Target, an HMA domain-containing protein (possibly one domain of it): METLDHIHVFKTNLGLVCPNCEVHKLLDALDEISDWNVDCEDVDCVLRVVSEKLRPTTIINIIKSFGYECAELQ

Starting nanobody (VHH): QVQLVESGGGLVQAGGSLRLSCAASGRTDSLEYMGWFRQAPGKEREFVAAILVAVGIPYYADSVKGRFTISRDNAKNTVYLQMNSLKPEDTAVYYCAASDEGYYDASSPEDYDYWGQGTQVTVSS

Modelled complex:
């Protein structure tokens, strides 16, 4: 099930992502993302994205297009 | 390794419309952005619009928002720029550009790796 190639983890300044937010709607709508979540209790606001097809840079570019900060966690 | 060919430029009256096309060929599987820049005589190249290839998210310069629409045909590796409500200020050579995988500012021409030869758009008053 789990491979490191499919799980992408980012430091962000996202807050709680509500069902009606543009970010939430987009992430839910992308067939290329099989699962995602944001850990709002983490100081880094960690975004986890499970995707076989999307590269980390593509995910970063998506998040930044909404005006948030996003960087890959090593 | 990527070639870009623009088409669709021409002469149009103010208020008119044009649709530009940019066909990408070669090793296109790693492209991150495709987009359009323009350059009027004596000016620096200016960002117009870009699309994030993998997911189809568009980006626009403020000067063209609401008038121009960028879109992509994934099957043909082709990007379109629909330009409506054209103004004389839109007169320029329009260049298609594309970038390889990486973290990029979509509006920064320094971040694009491949460029077309350009197509002239002239808007008469």
């Amino acid at each position: 099930m789990e491979t490191l190639d499919h799980i992408h983890v980012f430091k962000t300044n996202l807050g709680l992502v509500c069902p009606n937010c543009e970010v939430h709607k987009l992430l839910d709508a992308l067939d290329e993302i099989s699962d995602w979540n944001v850990d709002c209790e983490d100081v880094d606001c960690v975004l986890r994205v499970v995707s076989e097809k999307l590269r980390p840079t593509t995910i970063i570019n998506i998040i930044k297009s909404f005006g948030y900060e996003c960087a890959e966690l090593q | 390794q990527v070639q870009l060919v623009e088409s669709g430029g021409g002469l149009v009256q103010a208020g008119g419309s044009l649709r530009l096309s940019c066909a990408a060929s070669g090793r296109t599987d790693s492209l991150e952005y495709m987009g359009w820049f323009r350059q009027a005589p004596g000016k620096e190249r200016e960002f117009v619009a870009a699309i994030l290839v993998a997911v189809g998210i568009p980006y626009y310069a403020d000067s063209v928002k609401g008038r121009f629409t960028i879109s992509r045909d994934n099957a043909k590796n082709t990007v379109y720029l629909q330009m409506n409500s054209l103004k004389p200020e839109d007169t320029a050579v329009y260049y298609c550009a594309a970038s390889d995988e990486g973290y990029y500012d979509a509006s920064s021409p320094e971040d694009y790796d491949y460029w077309g030869q350009g197509t002239q758009v002239t808007v008469s008053s």

The site combines helical target residues (L26, T57, T58, I60, N61, I62, K64, S65) with loop residues (L30, E32, K53, L54, R55). Numbering is sequential along each chain, with no antibody scheme. All structures here are computed rather than measured, so every effect on binding is a prediction.

The starting nanobody meets the polar side of the site with CDR1, covers a hydrophobic patch with CDR2, and reaches target R55 and I60 with CDR3. Every replacement is in the binder, and each mutant is built on and compared with the reference, the best design so far.

## Mutant 1

A54E, I57L and Y103V together come out behind in the prediction. In the reference, CDR2's A54 only grazes target E32, L54 and T58, I57 rests on target L26 and I62, and CDR3's Y103 lies against target I60. The mutant has no reliable pose, so its contacts cannot say which change is costly.

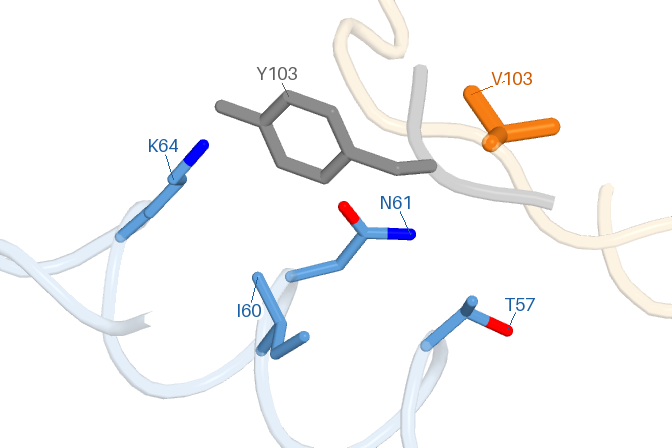
Y103V near target T57, I60, N61 and K64, with the old side chain gray, the new one orange and target residues blue. Here and below, any dashes link polar atoms that lie close in one sampled model; some don't hold up in repeat predictions, and the text doesn't count them.

## Mutant 2

With D29Y, I57V and G102L, the prediction puts the mutant behind, and its placement is uncertain. D29 in CDR1 only skims target R55, and G102 in CDR3 skims target T57 and N61. Valine may reach less of target L26 and I62 than isoleucine does, while leucine adds bulk where glycine has no side chain.

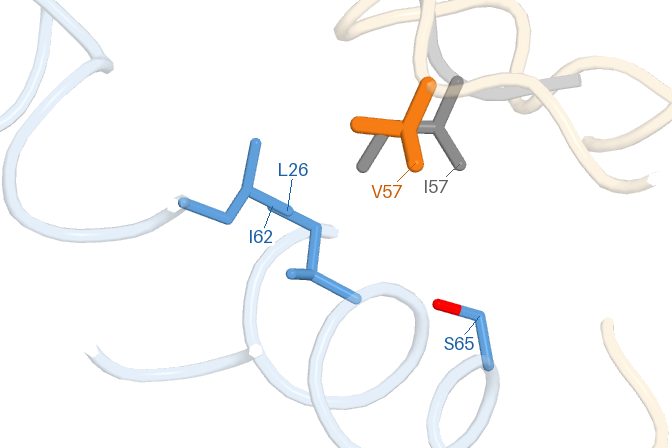
I57V beside target L26, I62 and S65.

## Mutant 3

Y33S, L52T and G102T also come out behind in the prediction. Y33 in CDR1 normally leans on target N61, and L52 in CDR2 covers target T58 and I62. Smaller, polar residues could leave that surface poorly covered, but there is no dependable model of the complex to confirm it.

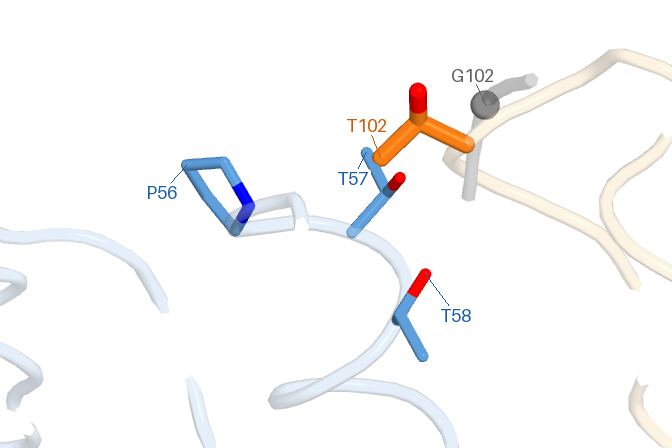
G102T, overlaid on the reference pose, with target P56, T57 and T58.

## Mutant 4

The combination of Y59F, G102K and Y104H falls behind in the prediction. It removes the hydroxyl from CDR2's Y59, which sits against target S65, and alters two CDR3 residues that lightly brush target N61. A long, charged lysine may be hard to fit at 102, though no clear pose emerges to test that.

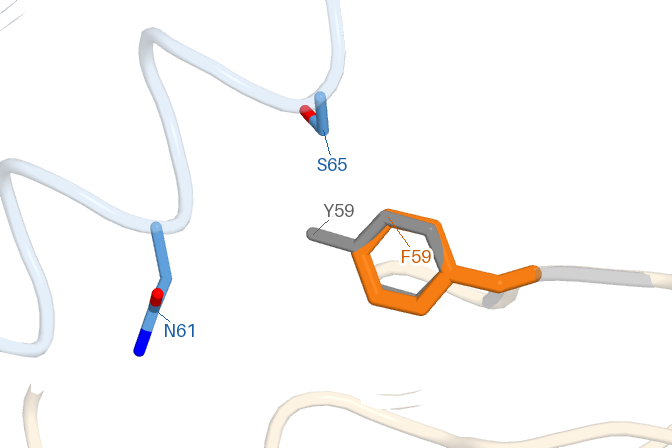
Y59F, overlaid on the reference pose, with target N61 and S65.

## Mutant 5

Y33F, Y103H and Y104A come out level with the reference in the prediction. F33 leans on target N61 as tyrosine does, suggesting that the hydroxyl is dispensable. H103 gives up the packing against target I60 but hydrogen-bonds to target N61 through its backbone, and A104 remains marginal. These replacements are not kept.

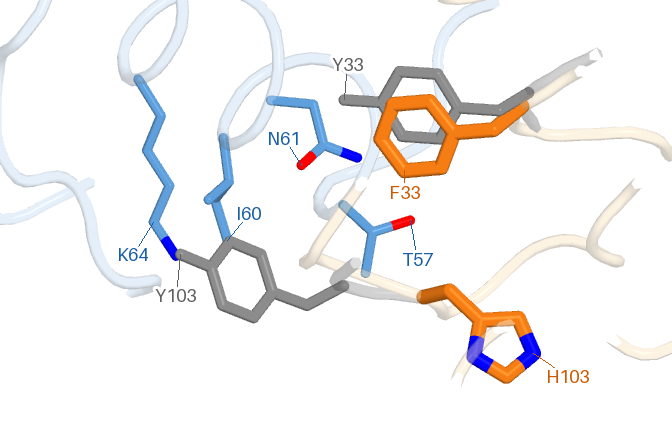
Y103H and Y33F with target T57, I60, N61 and K64.

## Mutant 6

Pairing E32Q with L52H leaves the design behind in the prediction, without a settled pose. The binder's E32 forms a salt bridge with target R55 and hydrogen bonds with target T58 and N61. Glutamine keeps the shape but lacks the charge, and histidine brings a polar ring to where L52 meets target I62. Either could be responsible.

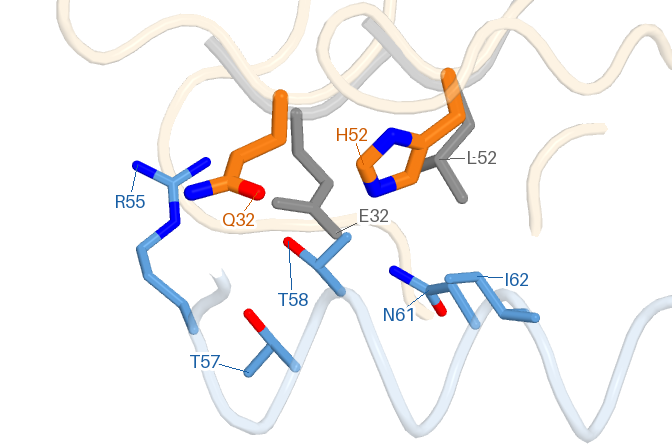
E32Q and L52H, overlaid on the reference pose, with target R55, T57, T58, N61 and I62.

## Mutant 7

S30W, I57V and G102L come out behind in the prediction. CDR1's S30 bonds to target R55 through its backbone, so tryptophan adds bulk with no obvious partner. Again the binder cannot be placed with confidence. The I57V and G102L pair is shared with mutant 2, which casts suspicion on it without separating the two.

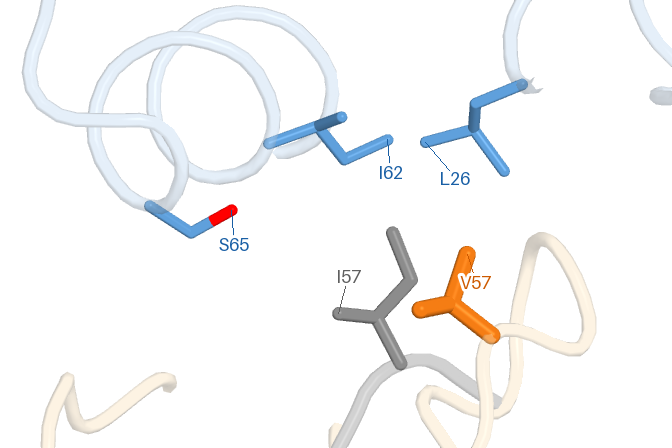
I57V next to target L26, I62 and S65.

## Mutant 8

The prediction places S30T with E32M behind the reference. Threonine could in principle keep the backbone bond to target R55, but methionine cannot reproduce glutamate's salt bridge to that arginine or its hydrogen-bond network. That is the likelier cost, although the mutant yields no trustworthy pose.

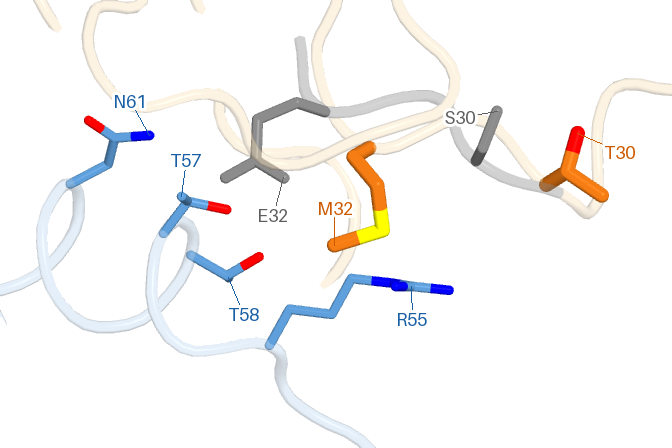
E32M and S30T with target R55, T57, T58 and N61.

## Mutant 9

Y33L, V55Y and Y104P end up behind in the prediction, with the complex poorly defined. The ring against target N61 is removed, and CDR2's compact V55, which nestles against target L30 and L54, becomes much larger. Proline also restricts the CDR3 backbone. Any of these might disturb the fit.

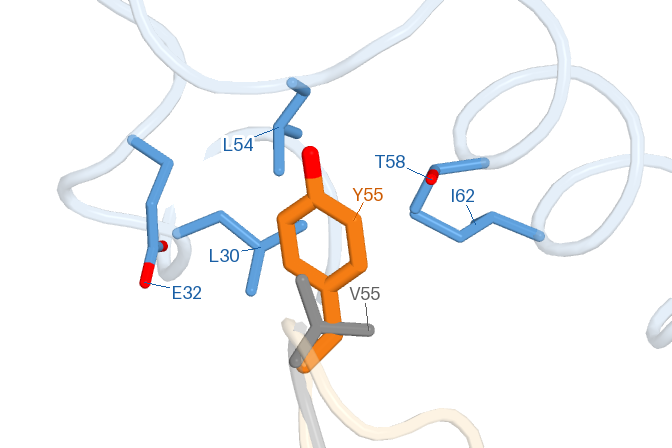
V55Y, overlaid on the reference pose, with target L30, E32, L54, T58 and I62.

## Mutant 10

A54E with Y103V comes out far ahead in the prediction and becomes the reference. Where alanine hardly reaches the target, E54 packs against target L54 and R55, forms a salt bridge with that arginine, and hydrogen-bonds to its backbone and to target T58. V103 contacts target T57 and K64 as well as I60, suggesting that a compact side chain sits well against this helix.

Nearby, the binder's E32 shifts its packing from target T58 to T57 and gains a hydrogen bond there, while V55 picks up target T58. The credit belongs to the pair. Mutant 1 differs only by I57L, so that replacement appears to mask the gain there.

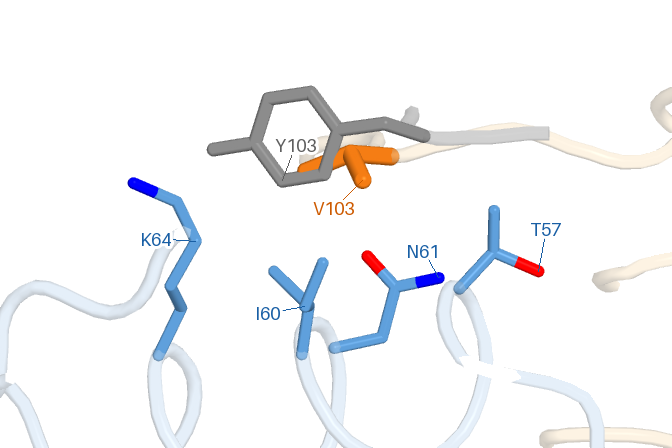
Y103V with target T57, I60, N61 and K64.

## Mutant 11

S30Q, G102S and Y104N drop far behind in the prediction. In the new reference, G102 and Y104 both hydrogen-bond to target N61 through their backbones. The mutant loses these bonds, and a new one from the V103 backbone to target N61, plus one from N104 to target K64, evidently does not compensate. Position 30 only brushes target R55 either way.

The binder also loses the E54 salt bridge to target R55, the E32 bond to target T57 and the L52 contact with target T58. A disturbed CDR3 may unsettle the other loops.

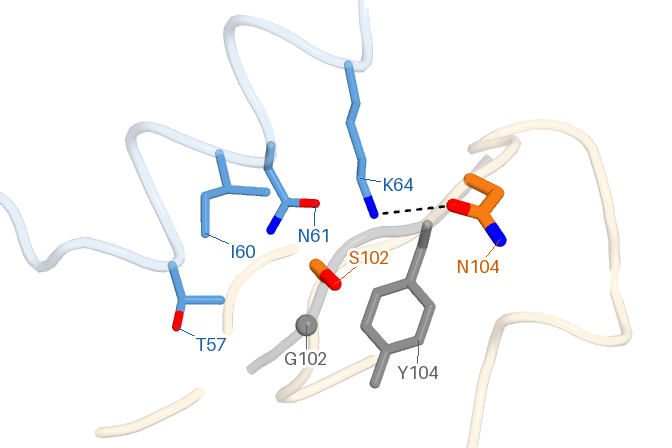
G102S and Y104N, with the old binder overlaid on the new pose, near target T57, I60, N61 and K64.

## Mutant 12

With E54L and V103I, the design comes out far behind in the prediction and has no convincing pose. Leucine cannot supply the salt bridge to target R55 or the side-chain hydrogen bonds around it. Isoleucine adds just one carbon against target T57, I60 and K64, so the lost glutamate is the more plausible cause.

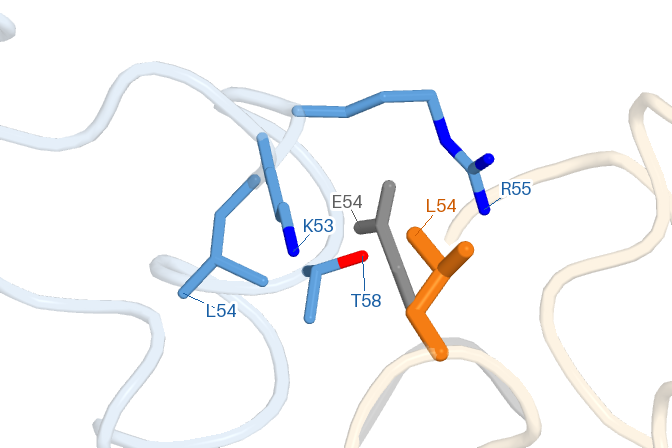
E54L, overlaid on the reference pose, with target K53, L54, R55 and T58.

## Mutant 13

L52E plus Y59F lands far behind in the prediction, and the pose shifts. L52 covers target T58, N61 and I62, whereas E52 retains only T58, as might be expected of a charge beside a hydrophobic patch. F59 cannot make tyrosine's hydrogen bond to target S65 and moves onto target N61 and I62.

CDR1 rearranges too. Y33 gains hydrogen bonds to target T58 and N61, but L31 loses its backbone bond to target R55, and the binder's E32 leaves target T57 to pack against R55.

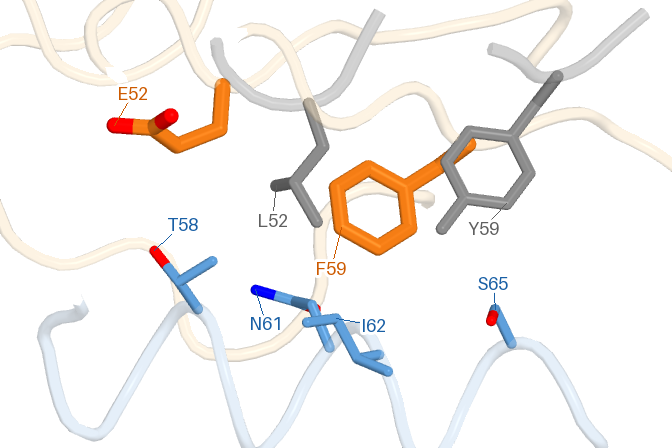
Y59F and L52E with target T58, N61, I62 and S65.

## Mutant 14

S99I, A106P and S108T come out ahead in the prediction, and all three carry forward into the new reference. None of these CDR3 positions touches the target consistently, before or after, so contacts do not explain the gain. Proline and the β-branched side chains might steady the loop.

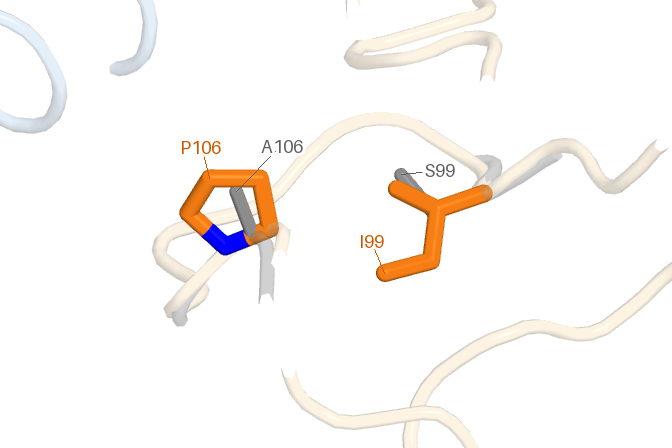
S99I and A106P, with no target residue close enough to be drawn.

## Mutant 15

The prediction puts L52K, I57R and G102L far behind, with no credible placement on the target. Positive charges replace the hydrophobic side chains that cover target L26 and I62, which would probably be costly to bury. Leucine may also crowd the backbone bond between position 102 and target N61.

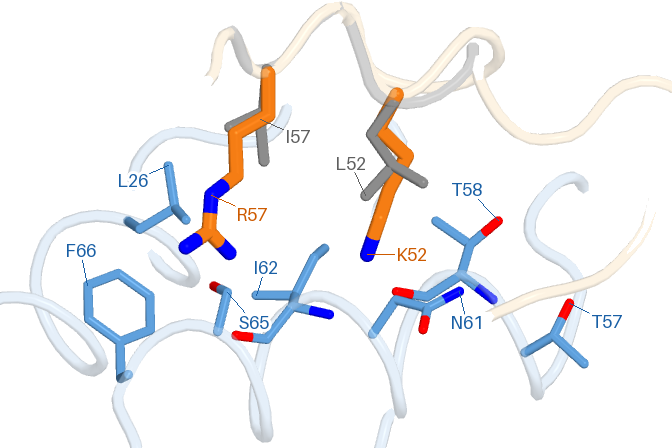
L52K and I57R, overlaid on the reference pose, with target L26, T58, N61, I62 and F66 among the residues drawn.

## Mutant 16

E32S and Y59H come out far behind in the prediction. Short, neutral S32 only grazes target R55 and N61, giving up the salt bridge and the hydrogen bonds to target T57, T58 and N61. H59 still rests on target S65 but no longer bonds to it. E54 also loses its packing on target R55 and its bond to that backbone, hinting that the two glutamates support each other's positions.

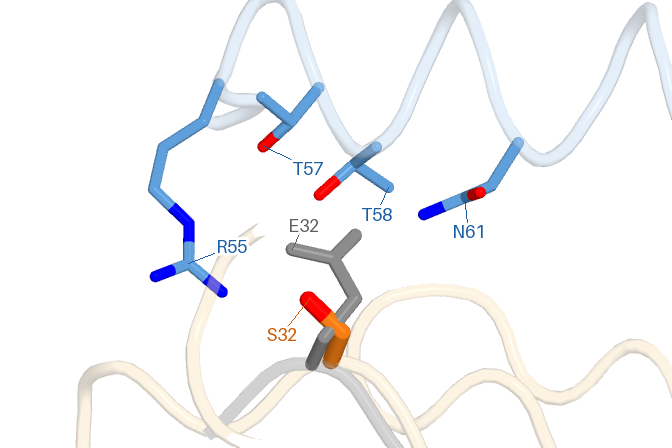
E32S with target R55, T57, T58 and N61.

## Mutant 17

I57L with Y104F is about even with the reference in the prediction and is not adopted. L57 keeps target L26 but loses I62. F104 preserves the bond to target N61, which uses the backbone and needs no hydroxyl. Compared with mutant 1, this suggests that the cost of I57L depends on the surrounding sequence.

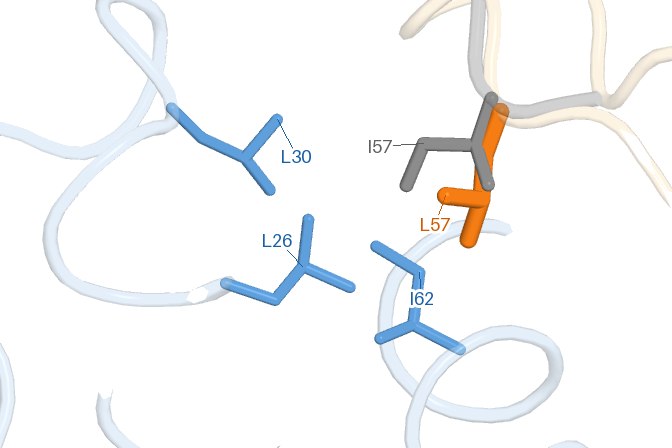
I57L with target L26, L30 and I62.

## Mutant 18

Y33H, E54L and E101D finish far behind in the prediction, with the pose unresolved. Histidine offers a smaller ring to target N61, and aspartate shortens the CDR3 side chain lying along target R55 and T57. As in mutant 12, E54L removes a salt bridge to target R55, making it a likely contributor, though it is never tested alone.

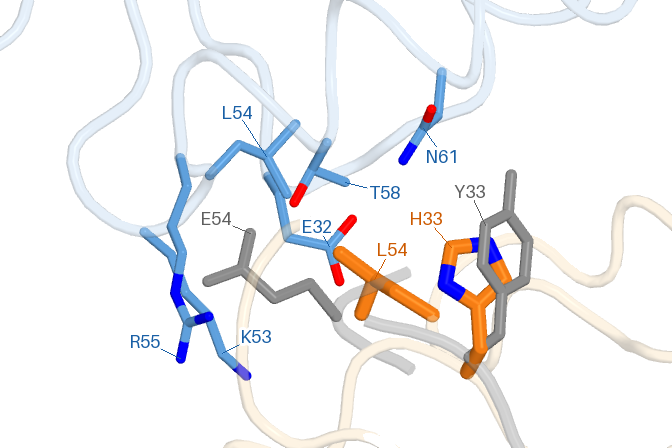
E54L and Y33H, overlaid on the reference pose, with target E32, K53, L54, R55, T58 and N61.

## The final design

Mutant 14 is the best design overall, carrying A54E, S99I, Y103V, A106P and S108T. It comes out far ahead of the start in the prediction, and its modelled interface is moderately confident.

Final sequence: QVQLVESGGGLVQAGGSLRLSCAASGRTDSLEYMGWFRQAPGKEREFVAAILVEVGIPYYADSVKGRFTISRDNAKNTVYLQMNSLKPEDTAVYYCAAIDEGVYDPSTPEDYDYWGQGTQVTVSS

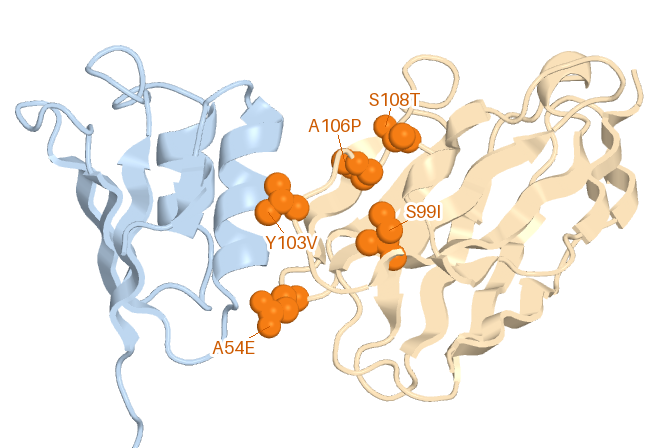
The whole final complex, with the target pale blue, the binder pale orange and the side chains that differ from the start as orange spheres.

## What this target wants

The predictions favor glutamates at binder positions 32 and 54, both pairing with target R55 and hydrogen-bonding around T58. The L31 backbone and E101 complete the contacts around that arginine. Beside this polar center, they favor medium-sized hydrophobic residues: L52, V55 and I57 over target L26, L30, L54 and I62.

Along the target helix, the favored binder residues are an aromatic at 33 against N61, tyrosine at 59 to bond with S65, and valine at 103 against T57, I60 and K64. Glycine at 102 and the residue at 104 hold target N61 through their backbones, and the side chain at 104 has some latitude. CDR3 residues outside the interface can also help.

The changes to avoid are neutralizing either of those two glutamates, putting charged or polar groups on the hydrophobic patch, and adding a side chain at 102. Every mutant with one of these comes out behind in the prediction, although each also carries other replacements.